# Shaping an antibody against a Streptomyces cold-shock domain

A tryptophan sits on a strand of the target, a cold-shock domain (CSD) protein from Streptomyces, with other aromatic rings beside it and an acidic loop nearby. The binder facing this site is an antibody Fv. All structures and outcomes here are computed predictions, and experiments might show something different.

Target sequence: MTEQRREGIVDWWDRERGYGFIVPFGDTDQIYVEASALEGTHVLSCEQHVSFLLQFTEGRFQARSVRP

Starting design: VH: EVQLVESGGGLVQPGGSLRLSCAASGFNFSLKVMNWVRQAPGKGLEWVGQIWLKYSNYTTHYAESVKGRFTISRDDSKNSLYLQMNSLKTEDTAVYYCARNYRIKLSPLDYWGQGTTVTVSS VL: DIVMTQTPLSLSVTPGQPASISCKSSQSLVDEFGFTYLNWVLQKPGQSPQRLIYEASKRASGVPDRFSGSGSGTDFTLKISRVEAEDVGVYYCMQSLGLITFGQGTKLEIK

This is the structural model for those sequences.
């Protein structure tokens, strides 16, 4: 089963603590992202364009497989 | 440096229309949620509405008190935010501020313009 | 809409004395990740509003450390440890979890 990749803009990233939020294209909300979800990088930057998969874990949505 | 400059305020009769502008500079305007906030004479602050990014199809949200009468728009090529006010009422008399969200929800309204005054009176 | 209720609505303080302003929200302002969407704004006489506190307790750039925010859930407090003449103005709490709403404001004056 193929999951659909979404695109978004990084709203904010905390370099010290390794987390932040993405605003998905076509949406008026924010999606939580942690450093462990990143592929090919250890850090994101504000205003960066990314793609990601949506994950539902422990009753909450967050990003996984996040690619710059 | 960040600047937000409102203009277009004035005196208008009830039932009339007015269009406010906000010129932005010193930041990437196209990637920030922008807001209008107003303050009636001697009263507190009232959020009017906001407009989201091109990537969110420029979705707008409004306070119930202005829904259906006010329309927020933006022109990212001109770094400009607009408020079209129709069917104006005396209770719409206020100073109108534009303000940006530095972060979408966690750091709202971090910078405000100087305001422009709208007076709705017969 | 999330209703924000401030107390007191007016406060008169001797210079050098502490001040405290309470803000209550009609629902929790903490999300599932533990972030708190409570902010404080100051409007000095004749000026535009300016941001004072975000995330309940984080001071905006240039805000003196005599200002502190605290609280969680639905109950929040802004404290000024030693009020100075430049602190006069109207203080608003404001939430950004939902569509933005403000408290009624608290006018701070010097005795």
């Amino acid at each position: 089963m193929t999951e659909q990749r979404r695109e978004g803009i990084v709203d904010w990233w905390d370099r010290e603590r390794g987390y932040g939020f993405i605003v998905p294209f076509g949406d008026t909300d924010q999606i939580y992202v942690e450093a462990s979800a990143l592929e090919g990088t250890h850090v994101l930057s504000c205003e960066q364009h990314v793609s990601f998969l949506l994950q539902f874990t422990e009753g909450r949505f967050q990003a996984r497989s996040v690619r710059p | 440096e960040v600047q937000l400059v409102e203009s277009g305020g004035g005196l208008v009769q009830p039932g009339g229309s007015l269009r406010l502008s906000c010129a932005a500079s010193g930041f990437n305007f196209s990637l920030k949620v922008m807001n209008w906030v107003r303050q009636a004479p001697g009263k507190g602050l009232e959020w009017v509405g906001q407009i989201w990014l091109k990537y969110s199809n420029y979705t707008t949200h409004y306070a119930e008190s202005v829904k259906g009468r006010f329309t927020i728009s933006r022109d990212d090529s001109k770094n400009s935010l607009y408020l079209q006010m129709n069917s104006l009422k005396t209770e719409d008399t206020a100073v109108y501020y534009c303000a940006r969200n530095y972060r979408i929800k966690l750091s709202p309204l971090d910078y405000w313009g100087q305001g422009t005054t709208v007076t709705v009176s017969s | 809409d999330i209703v924000m209720t401030q107390t007191p609505l007016s406060l008169s303080v001797t210079p050098g004395q502490p001040a405290s302003i309470s803000c209550k929200s009609s629902q929790s302002l903490v999300d599932e990740f533990g972030f708190t969407y409570l902010n404080w704004v100051l409007q000095k006489p004749g000026q535009s509003p300016q941001r004072l506190i975000y995330e309940a307790s984080k001071r905006a750039s240039g805000v003196p450390d005599r200002f502190s925010g605290s609280g969680s859930g639905t109950d929040f407090t802004l404290k000024i440890s030693r009020v100075e003449a430049e602190d006069v103005g109207v203080y608003y709490c404001m939430q950004s979890l939902g569509l933005i709403t403000f408290g009624q404001g608290t006018k701070l004056e010097i005795k």

Binder residues are marked heavy or light, and all others belong to the target. Numbering is sequential along each chain rather than following an antibody scheme. Each variant is made from the current lead and compared with it, beginning with the starting design.

## The aromatic face and its surroundings

Q: What does heavy S56→D + heavy I104→S + light F33→Y do?

A: Predicted affinity decreases sharply. In CDR-H2, heavy D56 loses serine's hydrogen bond to the D27 backbone, perhaps because the two acids repel. In CDR-H3, heavy S104 gives up isoleucine's backbone bond and packing with D11 and only grazes V23 and T28. Light Y33 trades Y32 and R60 for F21, and the whole pose shifts.

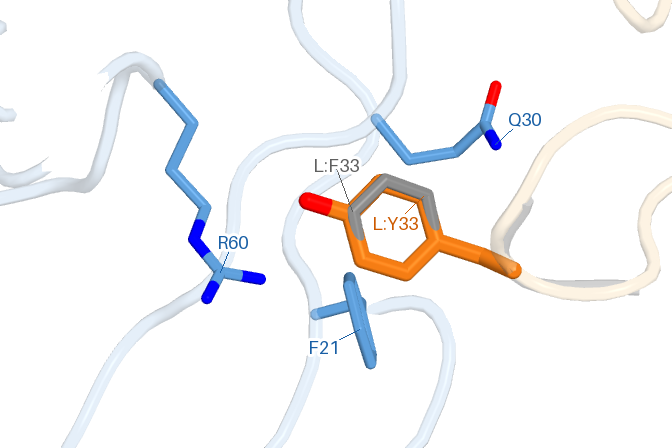
Light F33→Y near target F21, Q30 and R60, with the old binder overlaid on the new pose, the old side chain gray, the new orange and target residues blue. In every panel, a dashed line is a polar contact in that particular model; some don't hold up in repeat predictions, and the text doesn't count them.

Q: How does heavy Y102→R + heavy L106→M + light F33→W fare?

A: It scores below the current lead. Heavy M106 keeps W12, light W33 keeps Y32 and R60, and both add F21. Heavy R102 loses a faint touch on D11. At E47, a salt bridge from heavy K32 replaces a hydrogen bond from heavy N28, while heavy K105 leaves Q30. The extra aromatic packing apparently fails to offset the other changes.

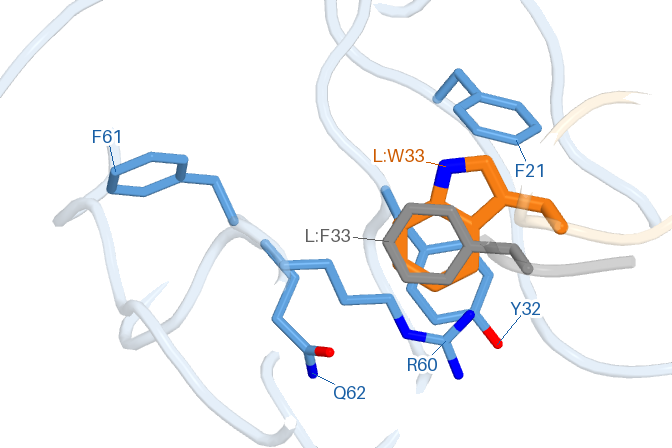
Light F33→W among target F21, Y32 and R60.

Q: What follows from heavy S107→N + light D31→N + light F33→Y?

A: The variant scores far below the current lead. Beforehand, heavy S107 has no stable contact, light D31 brushes F21, and light F33 rests against Y32 and R60. The edited binder cannot be placed reliably, so contacts offer no explanation.

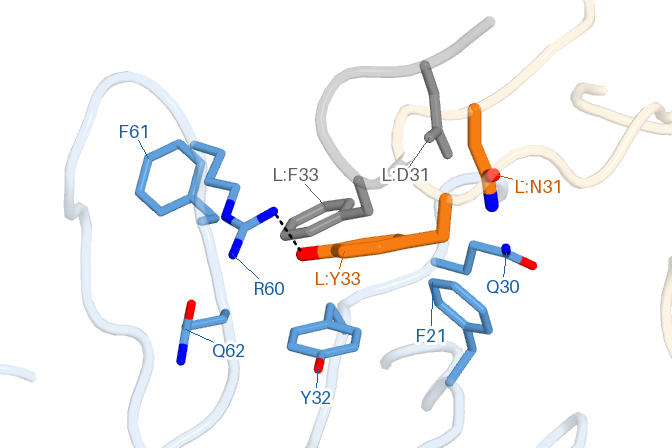
Light F33→Y + light D31→N beside target F21, Y32 and R60.

Q: And heavy L31→N + light Y37→D?

A: There is a large decrease in predicted affinity. Heavy L31 originally lies against E47, and light Y37 hydrogen-bonds to Q30. The new pose is uncertain, though aspartate is plausibly too short to take over tyrosine's bond.

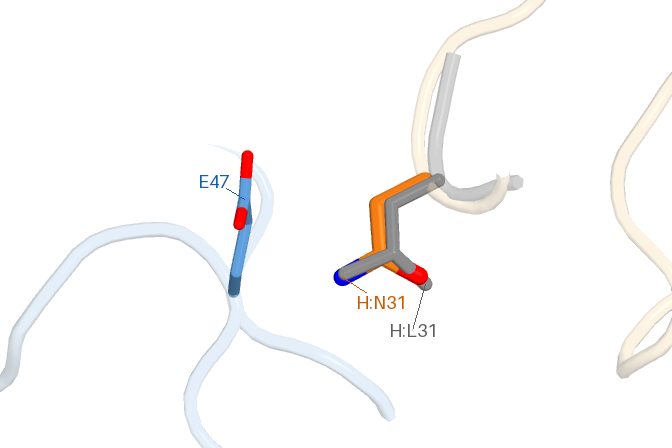
Heavy L31→N next to target E47.

Q: What happens with heavy R103→Y + light F35→M?

A: Predicted affinity decreases. Light F35 in CDR-L1 nestles among W12, Y19, F21 and Y32, whereas methionine keeps only W12 and Y19, suggesting that a flat ring fills this cluster better. Heavy Y103 retains W12 and adds D11 and C46, but other contacts are lost, including the backbone bond from light E32 to R60.

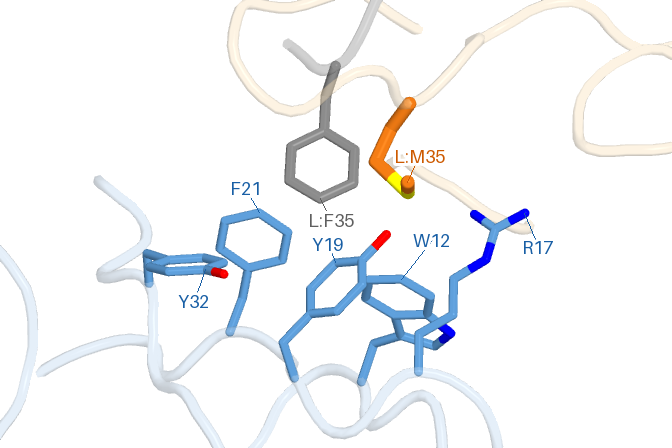
Light F35→M among target W12, Y19, F21 and Y32.

## CDR-H3 against D11, V23 and Q30

Q: How does heavy I104→V + heavy K105→P compare?

A: It scores far below the current lead. Heavy I104 normally bonds through its backbone to D11, while heavy K105 lies along Q30. No dependable pose emerges for the variant. Proline restricts the backbone and lacks an amide hydrogen, so it may distort this stretch.

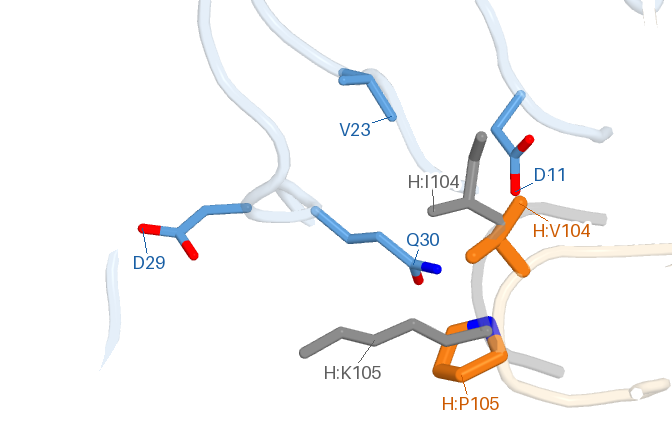
Heavy I104→V + heavy K105→P near target D11, V23 and Q30.

Q: What about heavy I104→V + heavy S107→D + light K58→Y?

A: Predicted affinity increases, and all three edits enter the current lead. Heavy V104, smaller but still branched and hydrophobic, preserves the backbone bond to D11 and the packing against D11 and V23. Neither heavy 107 nor light 58 in CDR-L2 holds a lasting target contact before or after, so the contacts leave the gain unexplained.

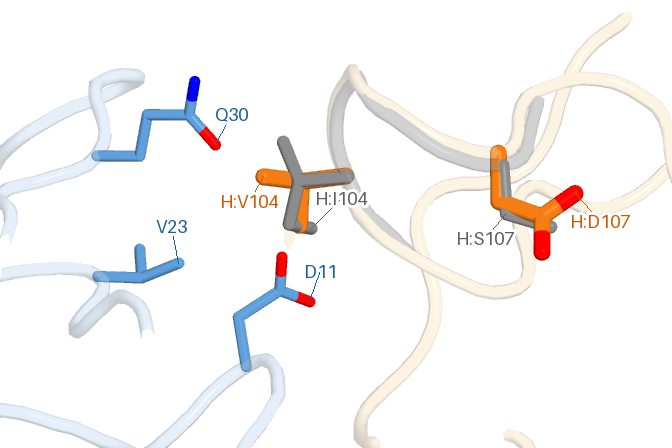
Heavy I104→V + heavy S107→D with target D11, V23 and Q30.

Q: Where does heavy V104→I + heavy K105→T land?

A: It scores far below the current lead. Heavy I104 makes the same contacts as valine, and heavy T105 swaps lysine's packing against Q30 for a hydrogen bond. That bond may be a poor substitute for a long side chain, although the return to isoleucine could also contribute.

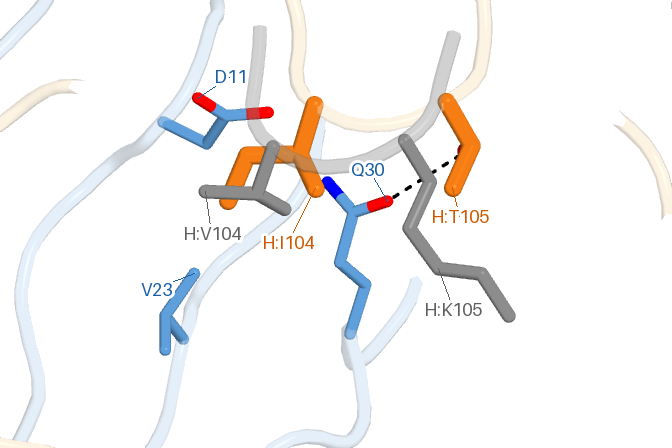
Heavy V104→I + heavy K105→T facing target D11, V23 and Q30.

Q: What comes of heavy K105→T + light E32→Q?

A: Predicted affinity decreases steeply. Light Q32 retains glutamate's packing and backbone bond with R60. Heavy T105 again bonds to Q30, and heavy V104 now touches it too, but light Y37 loses its own bond there. A second large loss involving threonine suggests that it suits this position poorly.

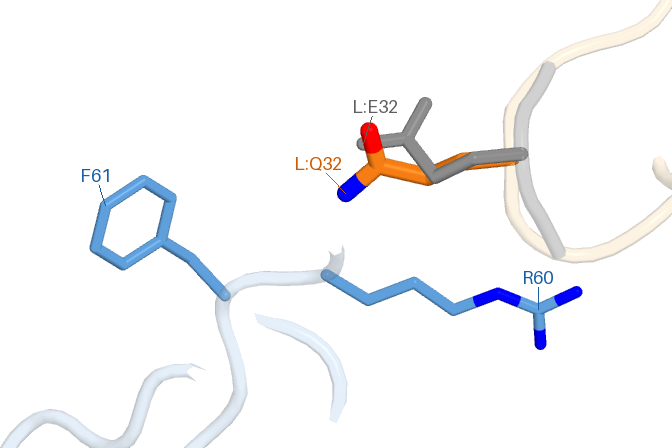
Light E32→Q beside target R60 and F61.

## The E47 and R60 flanks and the loop between

Q: What is the effect of heavy K32→Y + heavy R103→M + light F33→M?

A: The result is a large decrease in predicted affinity. Heavy Y32 in CDR-H1 turns a glancing contact with E47 into a hydrogen bond, and heavy M103 adds F21 to W12. Light M33 keeps Y32 and R60, though light E32 stops packing against R60. Removing two positive charges near an acidic surface may be the cost.

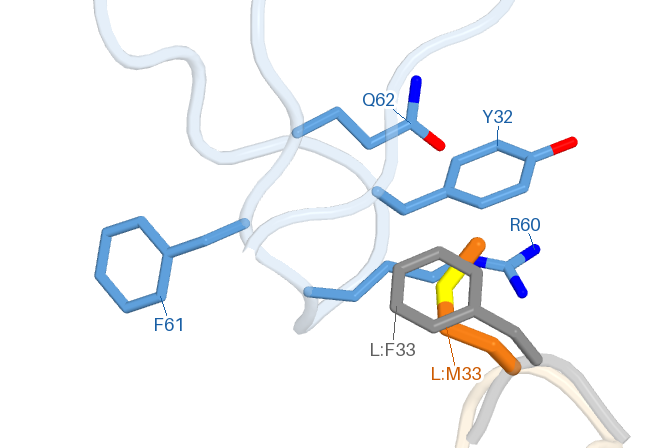
Light F33→M near target Y32, R60, F61 and Q62.

Q: How does heavy K32→N + light F33→Y do?

A: This pair scores below the current lead. Heavy N32 loses lysine's faint contact with E47. Light Y33 adds F21 packing and a hydrogen bond to the F61 backbone, but heavy L106 leaves F21 and light E32 loses its backbone bond to R60. Tyrosine may gain its contacts at its neighbors' expense.

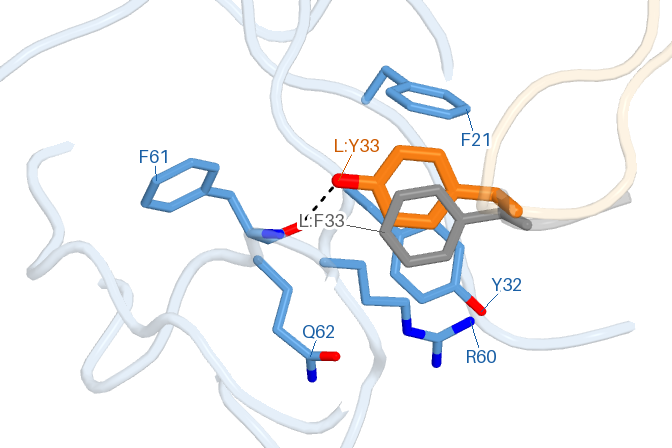
Light F33→Y among target F21, Y32, R60 and F61.

Q: What does heavy Y102→E + heavy V104→I + heavy K105→V bring?

A: Predicted affinity decreases greatly. Heavy I104 still holds D11 and V23, heavy V105 still meets Q30, and heavy E102 loses only a marginal touch on D11, so contacts explain little. An acid near D11 or a short, branched residue at heavy 105 could be responsible.

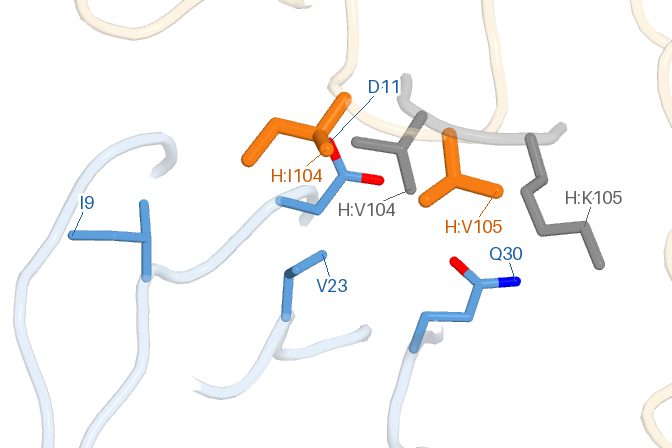
Heavy V104→I + heavy K105→V near target I9, D11, V23 and Q30.

Q: And heavy L31→Y + heavy K105→Y?

A: The variant scores above the current lead and replaces it, carrying both edits forward. Heavy Y31 keeps leucine's contact with E47, reaches I9 and hydrogen-bonds to H49. Heavy Y105 keeps Q30, lies against T28 and bonds to its backbone. Tyrosine's long reach and polar tip seem to suit both partly polar surfaces, but neither edit can be credited alone.

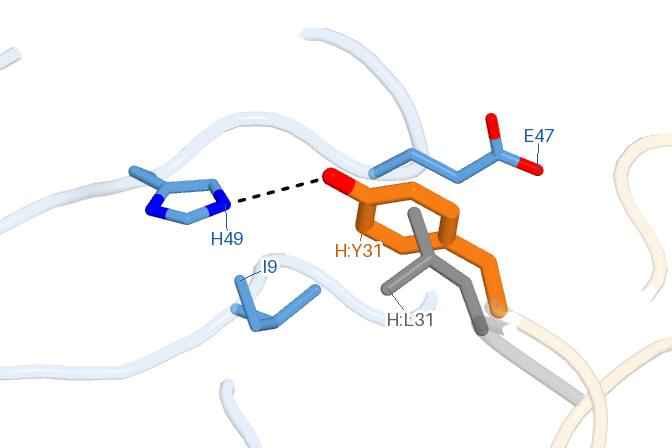
Heavy L31→Y among target I9, E47 and H49.

## CDR-H1, CDR-H2 and the F25–T28 loop

Q: What happens with heavy Y31→N + heavy Y55→A?

A: Predicted affinity decreases sharply. Heavy N31 touches and bonds to E47 but loses I9 and H49. Heavy A55 keeps F25 and the backbone-to-backbone bond with G26, yet also loses I9 and H49. Removing both rings probably leaves that patch uncovered.

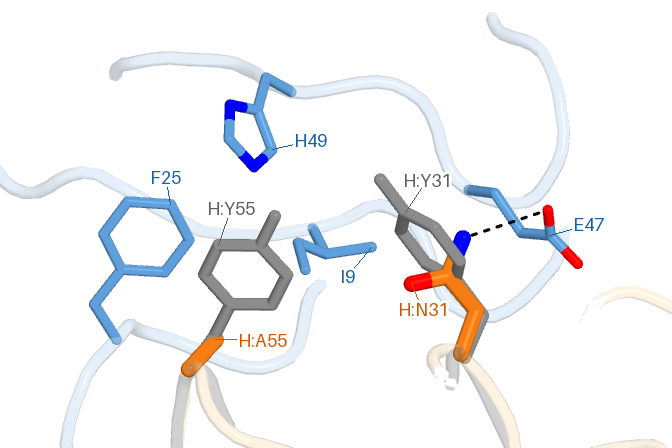
Heavy Y55→A + heavy Y31→N with target I9, F25, E47 and H49.

Q: How does heavy Y31→R + heavy S56→N + light E32→D compare?

A: It scores below the current lead. Heavy R31 lies against E47 and bonds to its backbone, forming no salt bridge and giving up I9 and H49. Heavy N28 also loses E47. Heavy N56 preserves the bond to the D27 backbone, and light D32 exchanges R60 packing for a backbone bond. The losses around CDR-H1 are a plausible cause.

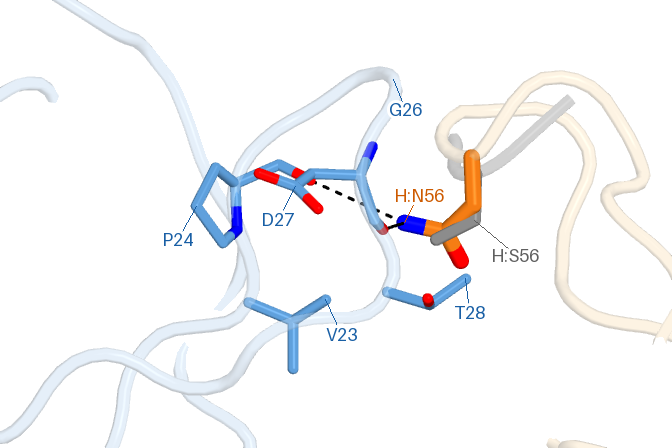
Heavy S56→N beside target G26, D27 and T28.

Q: What follows from heavy S56→D + heavy N57→L?

A: A large decrease in predicted affinity follows. Heavy D56 presses against D27 without serine's hydrogen bond, while heavy L57 skims G26 much as asparagine does. Like charges at close range are the likely problem, consistent with the earlier variant carrying this aspartate.

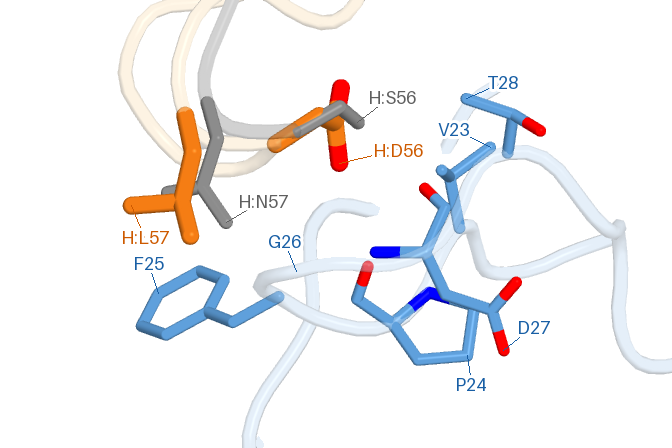
Heavy S56→D + heavy N57→L along target F25, G26, D27 and T28.

## The whole interface

The best design carries heavy L31→Y + heavy I104→V + heavy K105→Y + heavy S107→D + light K58→Y. It scores far above the starting design, and its interface is predicted with confidence.

Final design: VH: EVQLVESGGGLVQPGGSLRLSCAASGFNFSYKVMNWVRQAPGKGLEWVGQIWLKYSNYTTHYAESVKGRFTISRDDSKNSLYLQMNSLKTEDTAVYYCARNYRVYLDPLDYWGQGTTVTVSS VL: DIVMTQTPLSLSVTPGQPASISCKSSQSLVDEFGFTYLNWVLQKPGQSPQRLIYEASYRASGVPDRFSGSGSGTDFTLKISRVEAEDVGVYYCMQSLGLITFGQGTKLEIK

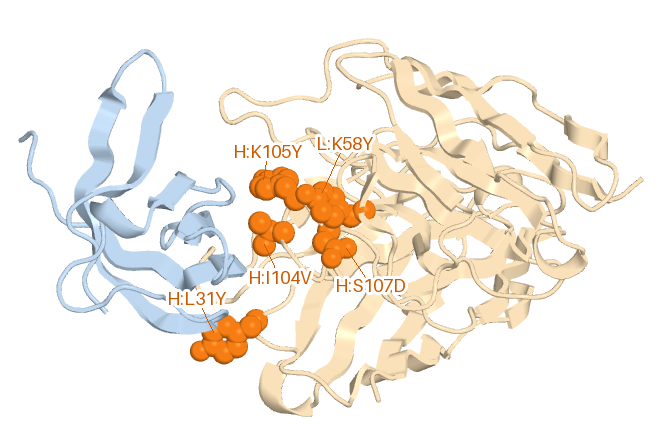
The final complex, with the target pale blue, the binder pale orange and side chains that differ from the start as orange spheres.

Because edits always come in groups, preferences at single positions are inferences. On the aromatic face, the predictions favor phenylalanine at light 35 and light 33, supported by heavy R103 and heavy L106 against W12. In the center, they favor a compact hydrophobic residue at heavy 104 with its backbone bonded to D11, tyrosine at heavy 105 across T28 and Q30, and light Y37 bonded to Q30. Toward the edge, they favor tyrosines at heavy 31 and heavy 55 over I9 and H49, and a small, neutral hydrogen-bonding residue at heavy 56.

The predictions disfavor aspartate beside D27, proline or short branched residues at heavy 105, and removal of the rings covering the target's strands. They also caution against counting an added hydrogen bond as progress when existing packing or neighboring bonds are lost with it.